Recognition of a DUF4258 domain-containing protein by a designed minibinder

The target is a DUF4258 domain-containing protein from Bacillaceae, possibly one domain of it: MKILQEIKKVLMGGNGYFVIGHHVKKRLLDRGYVKGDIIGVIYNGNVVEVQYDQTFKTLKYVIAGSDLDGHPMVIVVARLPQHVFKVVTVMPPLDKNRFDRCI

The starting binder has 89 residues: DEDDEVLENPSWIRKTALRYPKKIGKGFKKVRKEIKKLSKKERKNLKENIPHFRKFFRYILRKSKSPEERRLARTVLKLLDFAEKVLNQ

Here is the predicted structure of the unmutated complex.
């Protein structure tokens, strides 16, 4: 809950910014999403899982919400220093098996 | 890491909207000044991201129950339209 408020502050005018990995950019195109849909999920979504990523030594936050057109969407956001948040995964919410196995 | 794209959250546009909610002329002047500071790459990135933030703030106008968020969205949308005009010169 508190991390979601921090993420929303960056979106709504706080310090910091979002980074979209190159692979996520390709997945957006392949799945018919646009970058604006990520913004929508951050605004309207909820954290449904917190993961520790051993490779990057950081916490990842799974946020489930709706894209800007109202369709279900899930993103995974890693917290980086200085209020930077990297979107590392984008997926439809019904593919929970793929989602749960990203640990 | 590789060619990671910054989703440039134009925080200075939103901060400008918060600072000058009723003095839009000062807001326009600030936006023009900030765009002059941007590199060629930063201007391209801002131009590419404006439509995504426009869609988001229009969504805020439709869905937000907060009058404060809706007021911010209206001002930001005006500033984004102006910024796009400046970037397209």
């Amino acid at each position: 809950m508190k991390i979601l408020q921090e993420i929303k502050k960056v979106l709504m005018g706080g310090n910091g910014y979002f980074v979209i990995g190159h692979h996520v950019k390709k997945r957006l195109l392949d799945r018919g999403y646009v970058k604006g849909d990520i913004i929508g999920v951050i605004y309207n979504g909820n954290v449904v899982e917190v993961q520790y990523d051993q490779t990057f030594k950081t916490l990842k936050y799974v946020i489930a919400g709706s894209d800007l057109d109202g369709h279900p969407m899930v993103i995974v956001v890693a917290r980086l220093p200085q209020h930077v948040f990297k979107v590392v995964t984008v997926m439809p919410p019904l593919d929970k098996n793929r989602f749960d196995r990203c640990i | 890491d590789e060619d990671d794209e910054v989703l440039e959250n134009p925080s200075w546009i939103r901060k400008t909207a918060l600072r000058y909610p009723k003095k839009i002329g000062k807001g326009f002047k600030k936006v023009r000044k900030e765009i002059k500071k941007l590199s060629k790459k930063e201007r391209k990135n801002l131009k590419e991201n404006i439509p995504h933030f426009r869609k988001f703030f229009r969504y805020i106008l439709r869905k937000s129950k907060s009058p404060e968020e809706r007021r911010l969205a209206r001002t930001v949308l005006k500033l984004l339209d102006f910024a796009e005009k400046v970037l397209n010169q």

The site on the target centres on a hydrophobic patch that includes Leu11, Met12, Ile39, Tyr43 and Leu68. Beside it run a strand, Tyr17 to Ile20, and a glycine-rich loop, Gly13 to Gly16, while Lys25, Lys35 and Lys86 supply positive charge. The starting binder lays its N-terminal loop along the strand, covers the patch with its third helix and reaches the glycine-rich loop with its first.

Every structure and binding effect described here is computed, not measured. Each variant is made from the template, the best design up to that point, and is compared with it.

1. On this prediction, D3L, E5L and R14A together would make binding weaker. The variant has no reliable bound structure, so only the old contacts offer clues. Binder Glu5 forms salt bridges with target Lys25 and Lys35, and binder Arg14 hydrogen-bonds to the target backbone from Val10 to Met12. Leucine and alanine side chains can do neither, which may explain the loss. The template stays.

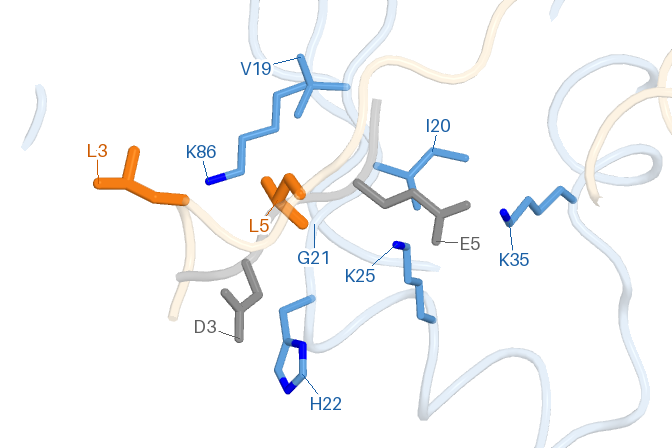
E5L and D3L near target Ile20, His22, Lys25 and Lys35, with old side chains in gray, new ones in orange and target residues in blue. Dashes in these pictures mark polar contacts in a single prediction; the text goes by what most predictions agree on, which may be fewer bonds.

2. For E5D with N9D, the predicted change in binding is essentially none. The shorter binder Asp5 gives up both salt bridges and a backbone hydrogen bond with target Ile20. Binder Asp9 loses the bond that asparagine makes to the backbone of target Val10. The contacts do not explain why these losses cost so little, and neither edit is kept.

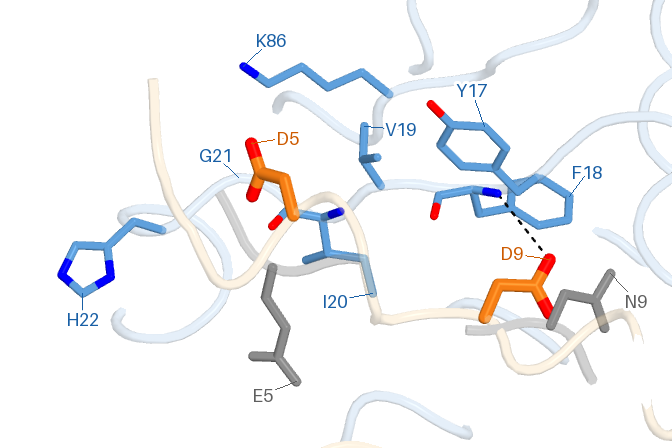
E5D and N9D beside target Tyr17, Phe18, Val19 and Ile20.

3. Introducing V31I and F53W into the binder raises its predicted affinity for the target. Binder Phe53, on the third helix, rests against target Ile39, and the larger tryptophan reaches target Leu11 as well. Elsewhere, binder Asp3 settles against target His22. Binder position 31, on the second helix, has no lasting target contact before or after. Fuller coverage of the hydrophobic patch is therefore the likelier cause, although the edits are not tested separately. Both enter the template.

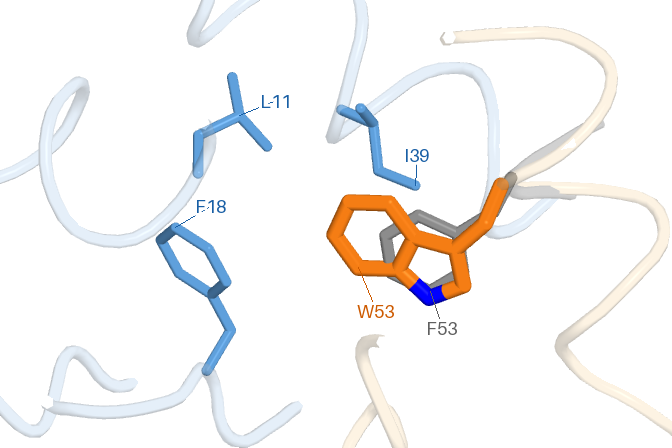
F53W with target Leu11, Phe18 and Ile39.

4. With D3E, R14N and K15R, computed binding is about unchanged from the template. Binder Glu3 only grazes target His22. On the binder's first helix, Asn14 trades arginine's contact with target Met12 and Gly13 for a hydrogen bond to the backbone of target Leu11. Binder Arg15 meets target Gly13 and bonds to the Gly14 backbone. Gains and losses may cancel, and the edits are dropped.

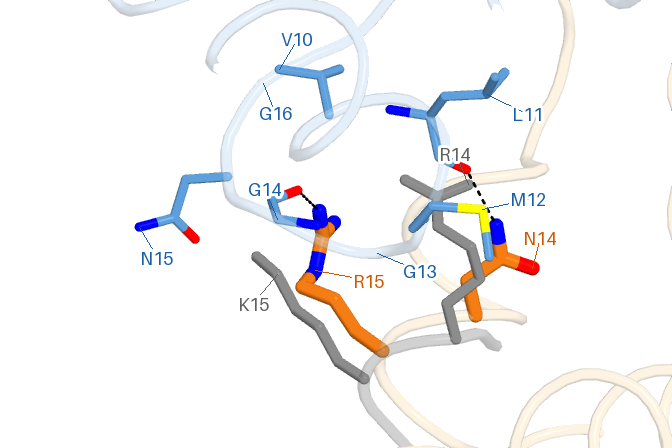
R14N and K15R along target Leu11, Met12, Gly13 and Gly14.

5. Relative to the template, the variant with L7I, R14F and K15Y is predicted to bind worse. Binder Leu7 lies against target Ile20, Lys35 and Ile39. Isoleucine keeps the backbone bond to target Phe18 and touches that strand, but no longer reaches the two helix residues, perhaps because it branches closer to the backbone. The new aromatic rings find little beyond target Met12, which binder Glu69 now leaves. The template stays.

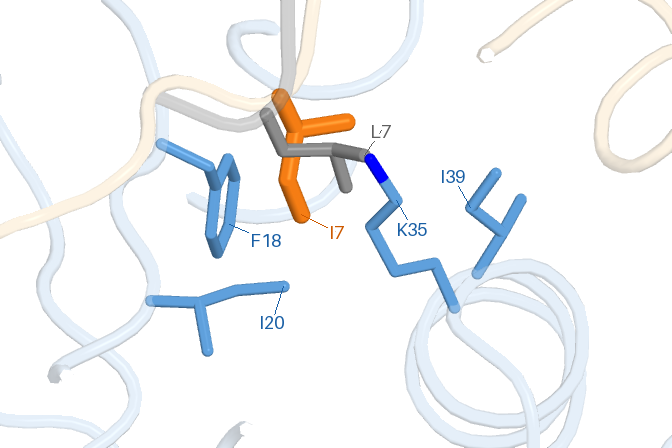
L7I among target Phe18, Ile20, Lys35 and Ile39.

6. As modelled, K15F, N49Y and Y59L would weaken binding. No dependable complex emerges. In the template, binder Asn49 hydrogen-bonds to target Lys35, while binder Tyr59 lies on target Tyr43 and Leu68 and bonds to Asn44. Disturbing these third-helix contacts plausibly matters more than replacing binder Lys15, which only brushes the target. None of the edits is kept.

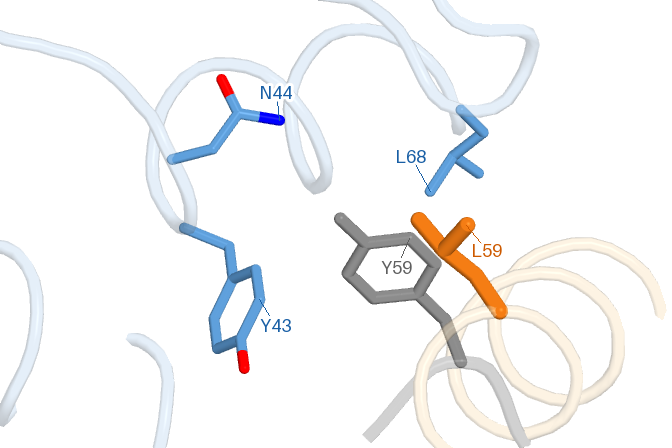
Y59L beside target Tyr43, Asn44 and Leu68.

7. The computed effect of D3P, L18A and L72F on binding is negligible. Binder Pro3 loosens the contact with target His22, binder Ala18 gains one with target Gly13, and binder Phe72 meets target Met12 as leucine does. Binder Arg14 leaves target Met12 and Gly13, and binder His52 leaves target Gly36, suggesting that these contacts are minor or replaceable. The template is unchanged.

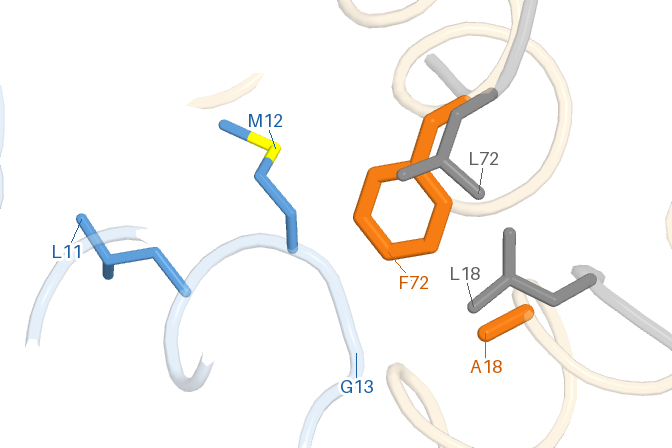
L72F and L18A near target Leu11, Met12 and Gly13.

8. Introducing D4K and K15R leaves predicted affinity about where it is. Binder Asp4 touches target Val19, bonds to the His22 backbone and pairs with Lys86, and lysine keeps none of this. Binder Arg15 and Leu18 take over from Arg14 at target Gly13, while binder Glu8 gains contact with target Phe18. Either these compensate, or the salt bridge is worth little, as is common for exposed ion pairs. The edits are not carried forward.

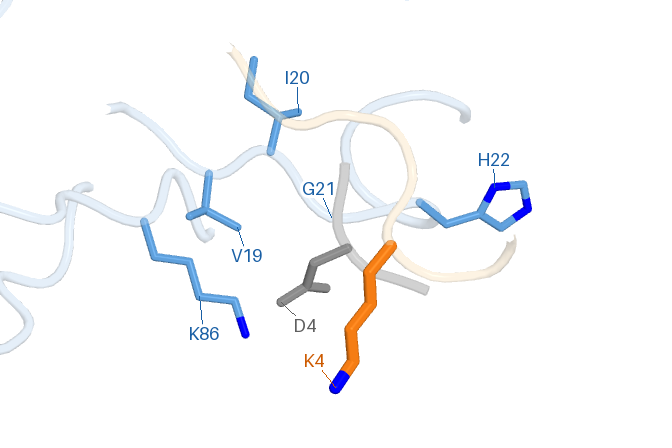
D4K near target Val19, His22 and Lys86.

9. With L7Q and F56R, computed binding is greatly weakened relative to the template. The variant cannot be placed reliably on the target. In the template, binder Phe56 spans target Leu11, Met12, Ile39, Tyr43 and Leu68, and binder Leu7 also touches target Ile39. Burying an amide and a charge against such nonpolar surfaces probably costs hydration with little in return. Both edits are discarded.

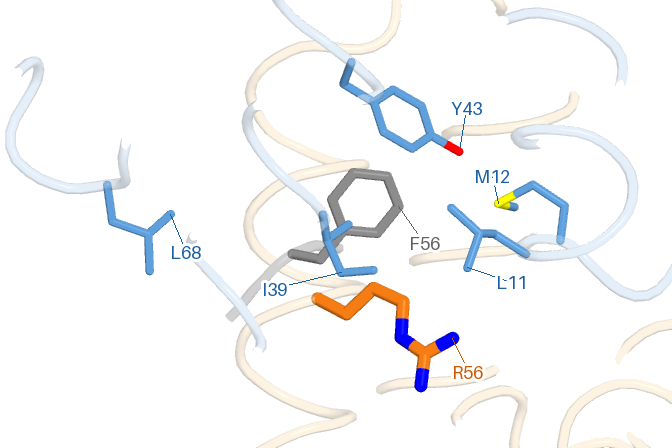
F56R with target Leu11, Met12, Ile39, Tyr43 and Leu68.

10. Compared with the template, N9V with S64M is expected to bind worse. Both positions lie in binder loops and make only glancing contact, Asn9 with target Val10 and Ser64 with target Tyr43. The variant yields no trustworthy complex, and the old contacts do not account for the decline. The template stays.

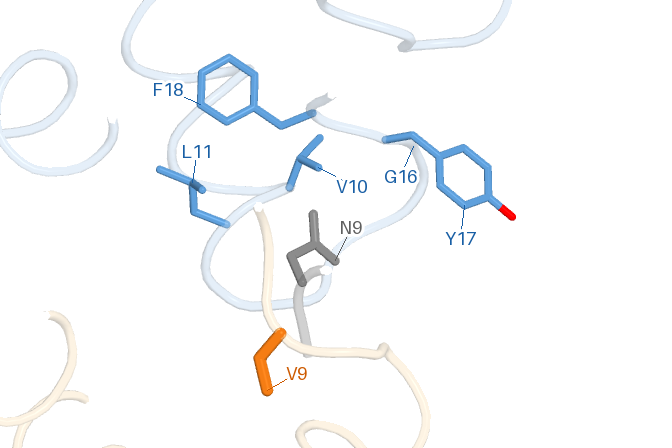
N9V near target Val10, Leu11, Tyr17 and Phe18.

11. On this prediction, E5D, F56L and Y59H would make binding much stronger. Binder Leu56 keeps phenylalanine's partners except target Met12, which binder Ile60 now touches. Binder His59 still lies on target Tyr43 and Leu68, without the bond to Asn44. Binder Asp5 retains the backbone bond to target Ile20 and the salt bridge to Lys35, but not the bridge to Lys25. Binder Asn9 gains target Gly13, while binder Glu69 loses its hold on target Met12 and Tyr43. Smaller side chains may let the third helix seat better, but the contacts do not explain so large a gain or single out an edit. All three enter the template.

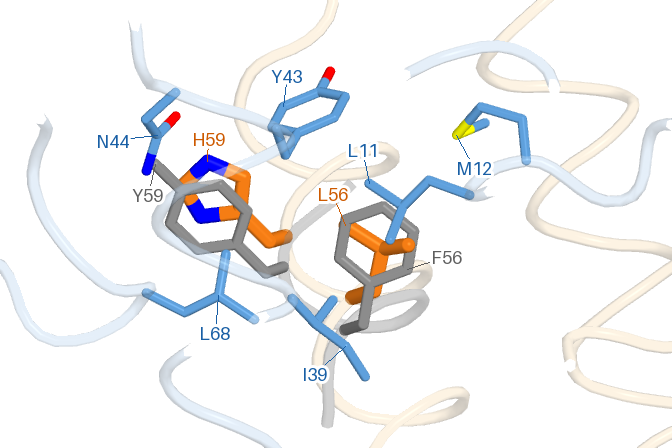
F56L and Y59H with target Leu11, Met12, Ile39, Tyr43, Asn44 and Leu68.

12. For E8Y, L56V and E69M, the predicted change in binding is a large decrease. No reliable bound structure is available. In the template, binder Glu8 rests on target Tyr17, binder Glu69 hardly reaches the target, and binder Leu56 spans target Leu11, Ile39, Tyr43 and Leu68. Valine is shorter and less suited to a helix, so it may fail to fill that space, although the other edits could contribute. The template stays.

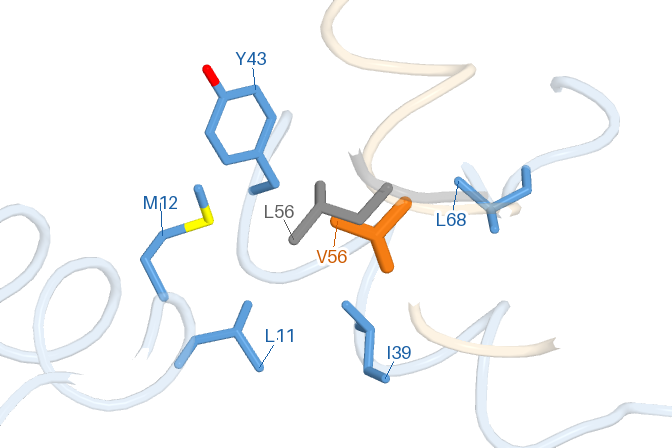
L56V among target Leu11, Ile39, Tyr43 and Leu68.

13. Introducing D5E and N9L raises the binder's modelled affinity. The restored, longer binder Glu5 again forms salt bridges with both target Lys25 and Lys35. Binder Leu9 pairs its backbone with target Leu11 and rests on Met12, where asparagine touches Gly13. Binder Leu7 adds contact with target Phe18 and Lys35, although some contacts elsewhere lapse, including binder Ile60 with target Met12. The N-terminal loop plausibly benefits from both charge pairing and nonpolar contact. Both edits enter the template.

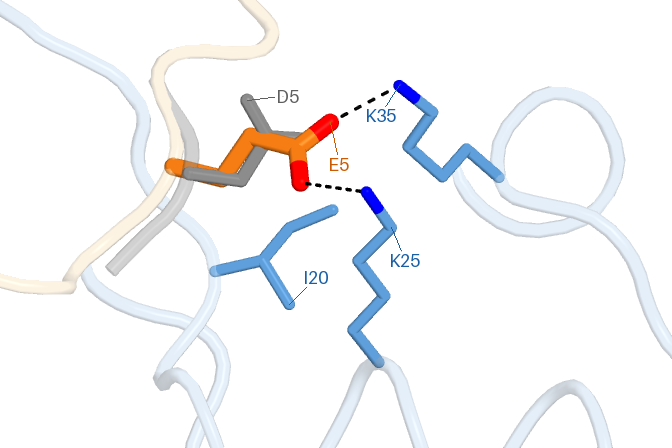
D5E with target Ile20, Lys25 and Lys35.

14. With L7F, L9I and I60M, computed binding falls far below that of the template. Binder Phe7 keeps the backbone bond to target Phe18 but loses leucine's contacts with target Leu11 and Ile38. Neighbouring binder Glu8 loses its own backbone bond to target Phe18. Binder Ile9 keeps leucine's partners, and binder position 60 shifts from target Tyr43 to Met12. One reading is that the rigid ring fits poorly and unsettles the loop's pairing with the strand. The edits are dropped.

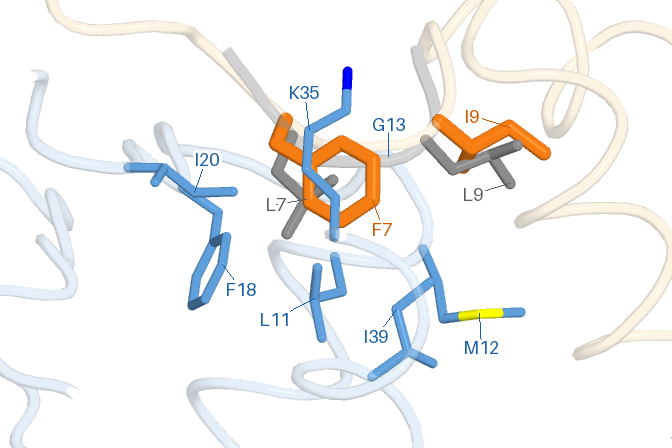
L7F and L9I among target Leu11, Met12, Phe18, Ile20 and Ile39.

15. Relative to the template, D4E with E5D is predicted to bind far worse. Yet binder Glu4 still pairs with target Lys86, and binder Asp5 keeps both salt bridges and its backbone bond. Close packing against target Lys86 and Lys35 is lost, as is the contact of binder Asp3 with target His22. These small shifts do not explain the size of the fall, especially since other variants tolerate edits at both positions. The template stays.

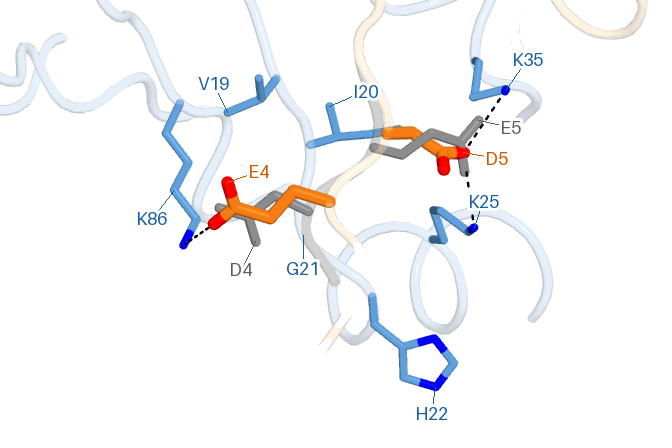
E5D and D4E near target Val19, Ile20, Lys25, Lys35 and Lys86.

16. As modelled, P10N and S11Y would make binding much weaker. Binder Pro10 and Ser11, at the entrance to the first helix, only skim the target's glycine-rich loop, and their replacements make no lasting contact. Binder Asp4, Glu5 and Glu8 lose packing against target Lys86, Lys25 and Leu11 respectively, although binder Val6 and His59 gain contacts. Proline restricts the backbone and serine often stabilises the start of a helix, so the pair may position the preceding loop. Neither edit is kept.

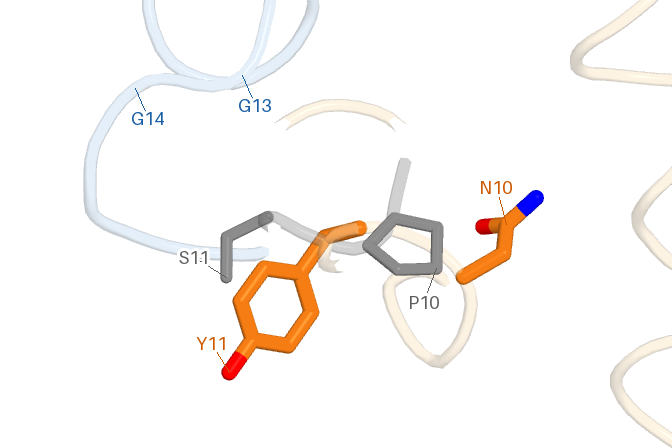
S11Y and P10N beside target Gly13 and Gly14.

The best design overall is variant 13, which differs from the start by N9L, V31I, F53W, F56L and Y59H. It is predicted to bind far better than the starting binder, and its interface is modelled with confidence.

Its sequence is: DEDDEVLELPSWIRKTALRYPKKIGKGFKKIRKEIKKLSKKERKNLKENIPHWRKLFRHILRKSKSPEERRLARTVLKLLDFAEKVLNQ

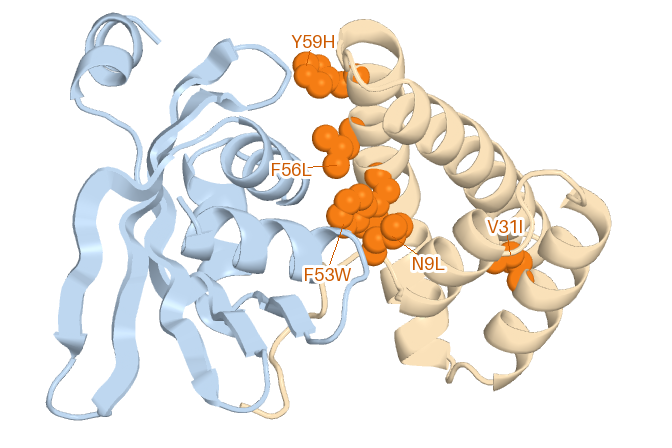
The whole final complex, with the target in pale blue, the binder in pale orange and the side chains that differ from the start as orange spheres.

For this target, the predictions favor a binder helix that covers the hydrophobic patch with well-sized side chains. Binder Trp53 lies over target Leu11, Met12 and Ile39, binder Leu56 occupies the middle, and binder His59 sets a ring against target Tyr43 and Leu68. At the margins, binder Glu48 and Asn49 engage target Lys35, and binder Lys55 pairs with target Asp69.

They also favor a loop that pairs its backbone with target Phe18 and Ile20. Binder position 7 does best with leucine, reaching from the target's strand to its helices. Binder position 5 suits an acid facing target Lys25 and Lys35, and binder position 9 suits leucine against target Met12.

Because edits always come in groups, the cautions are inferences. On the binder, the predictions argue against arginine or valine at 56, leucine at 59, β-branched residues at 9 and aromatic rings at 14 and 15. They favor leaving Leu7 in place, along with Pro10 and Ser11, which may shape the binding loop while scarcely touching the target.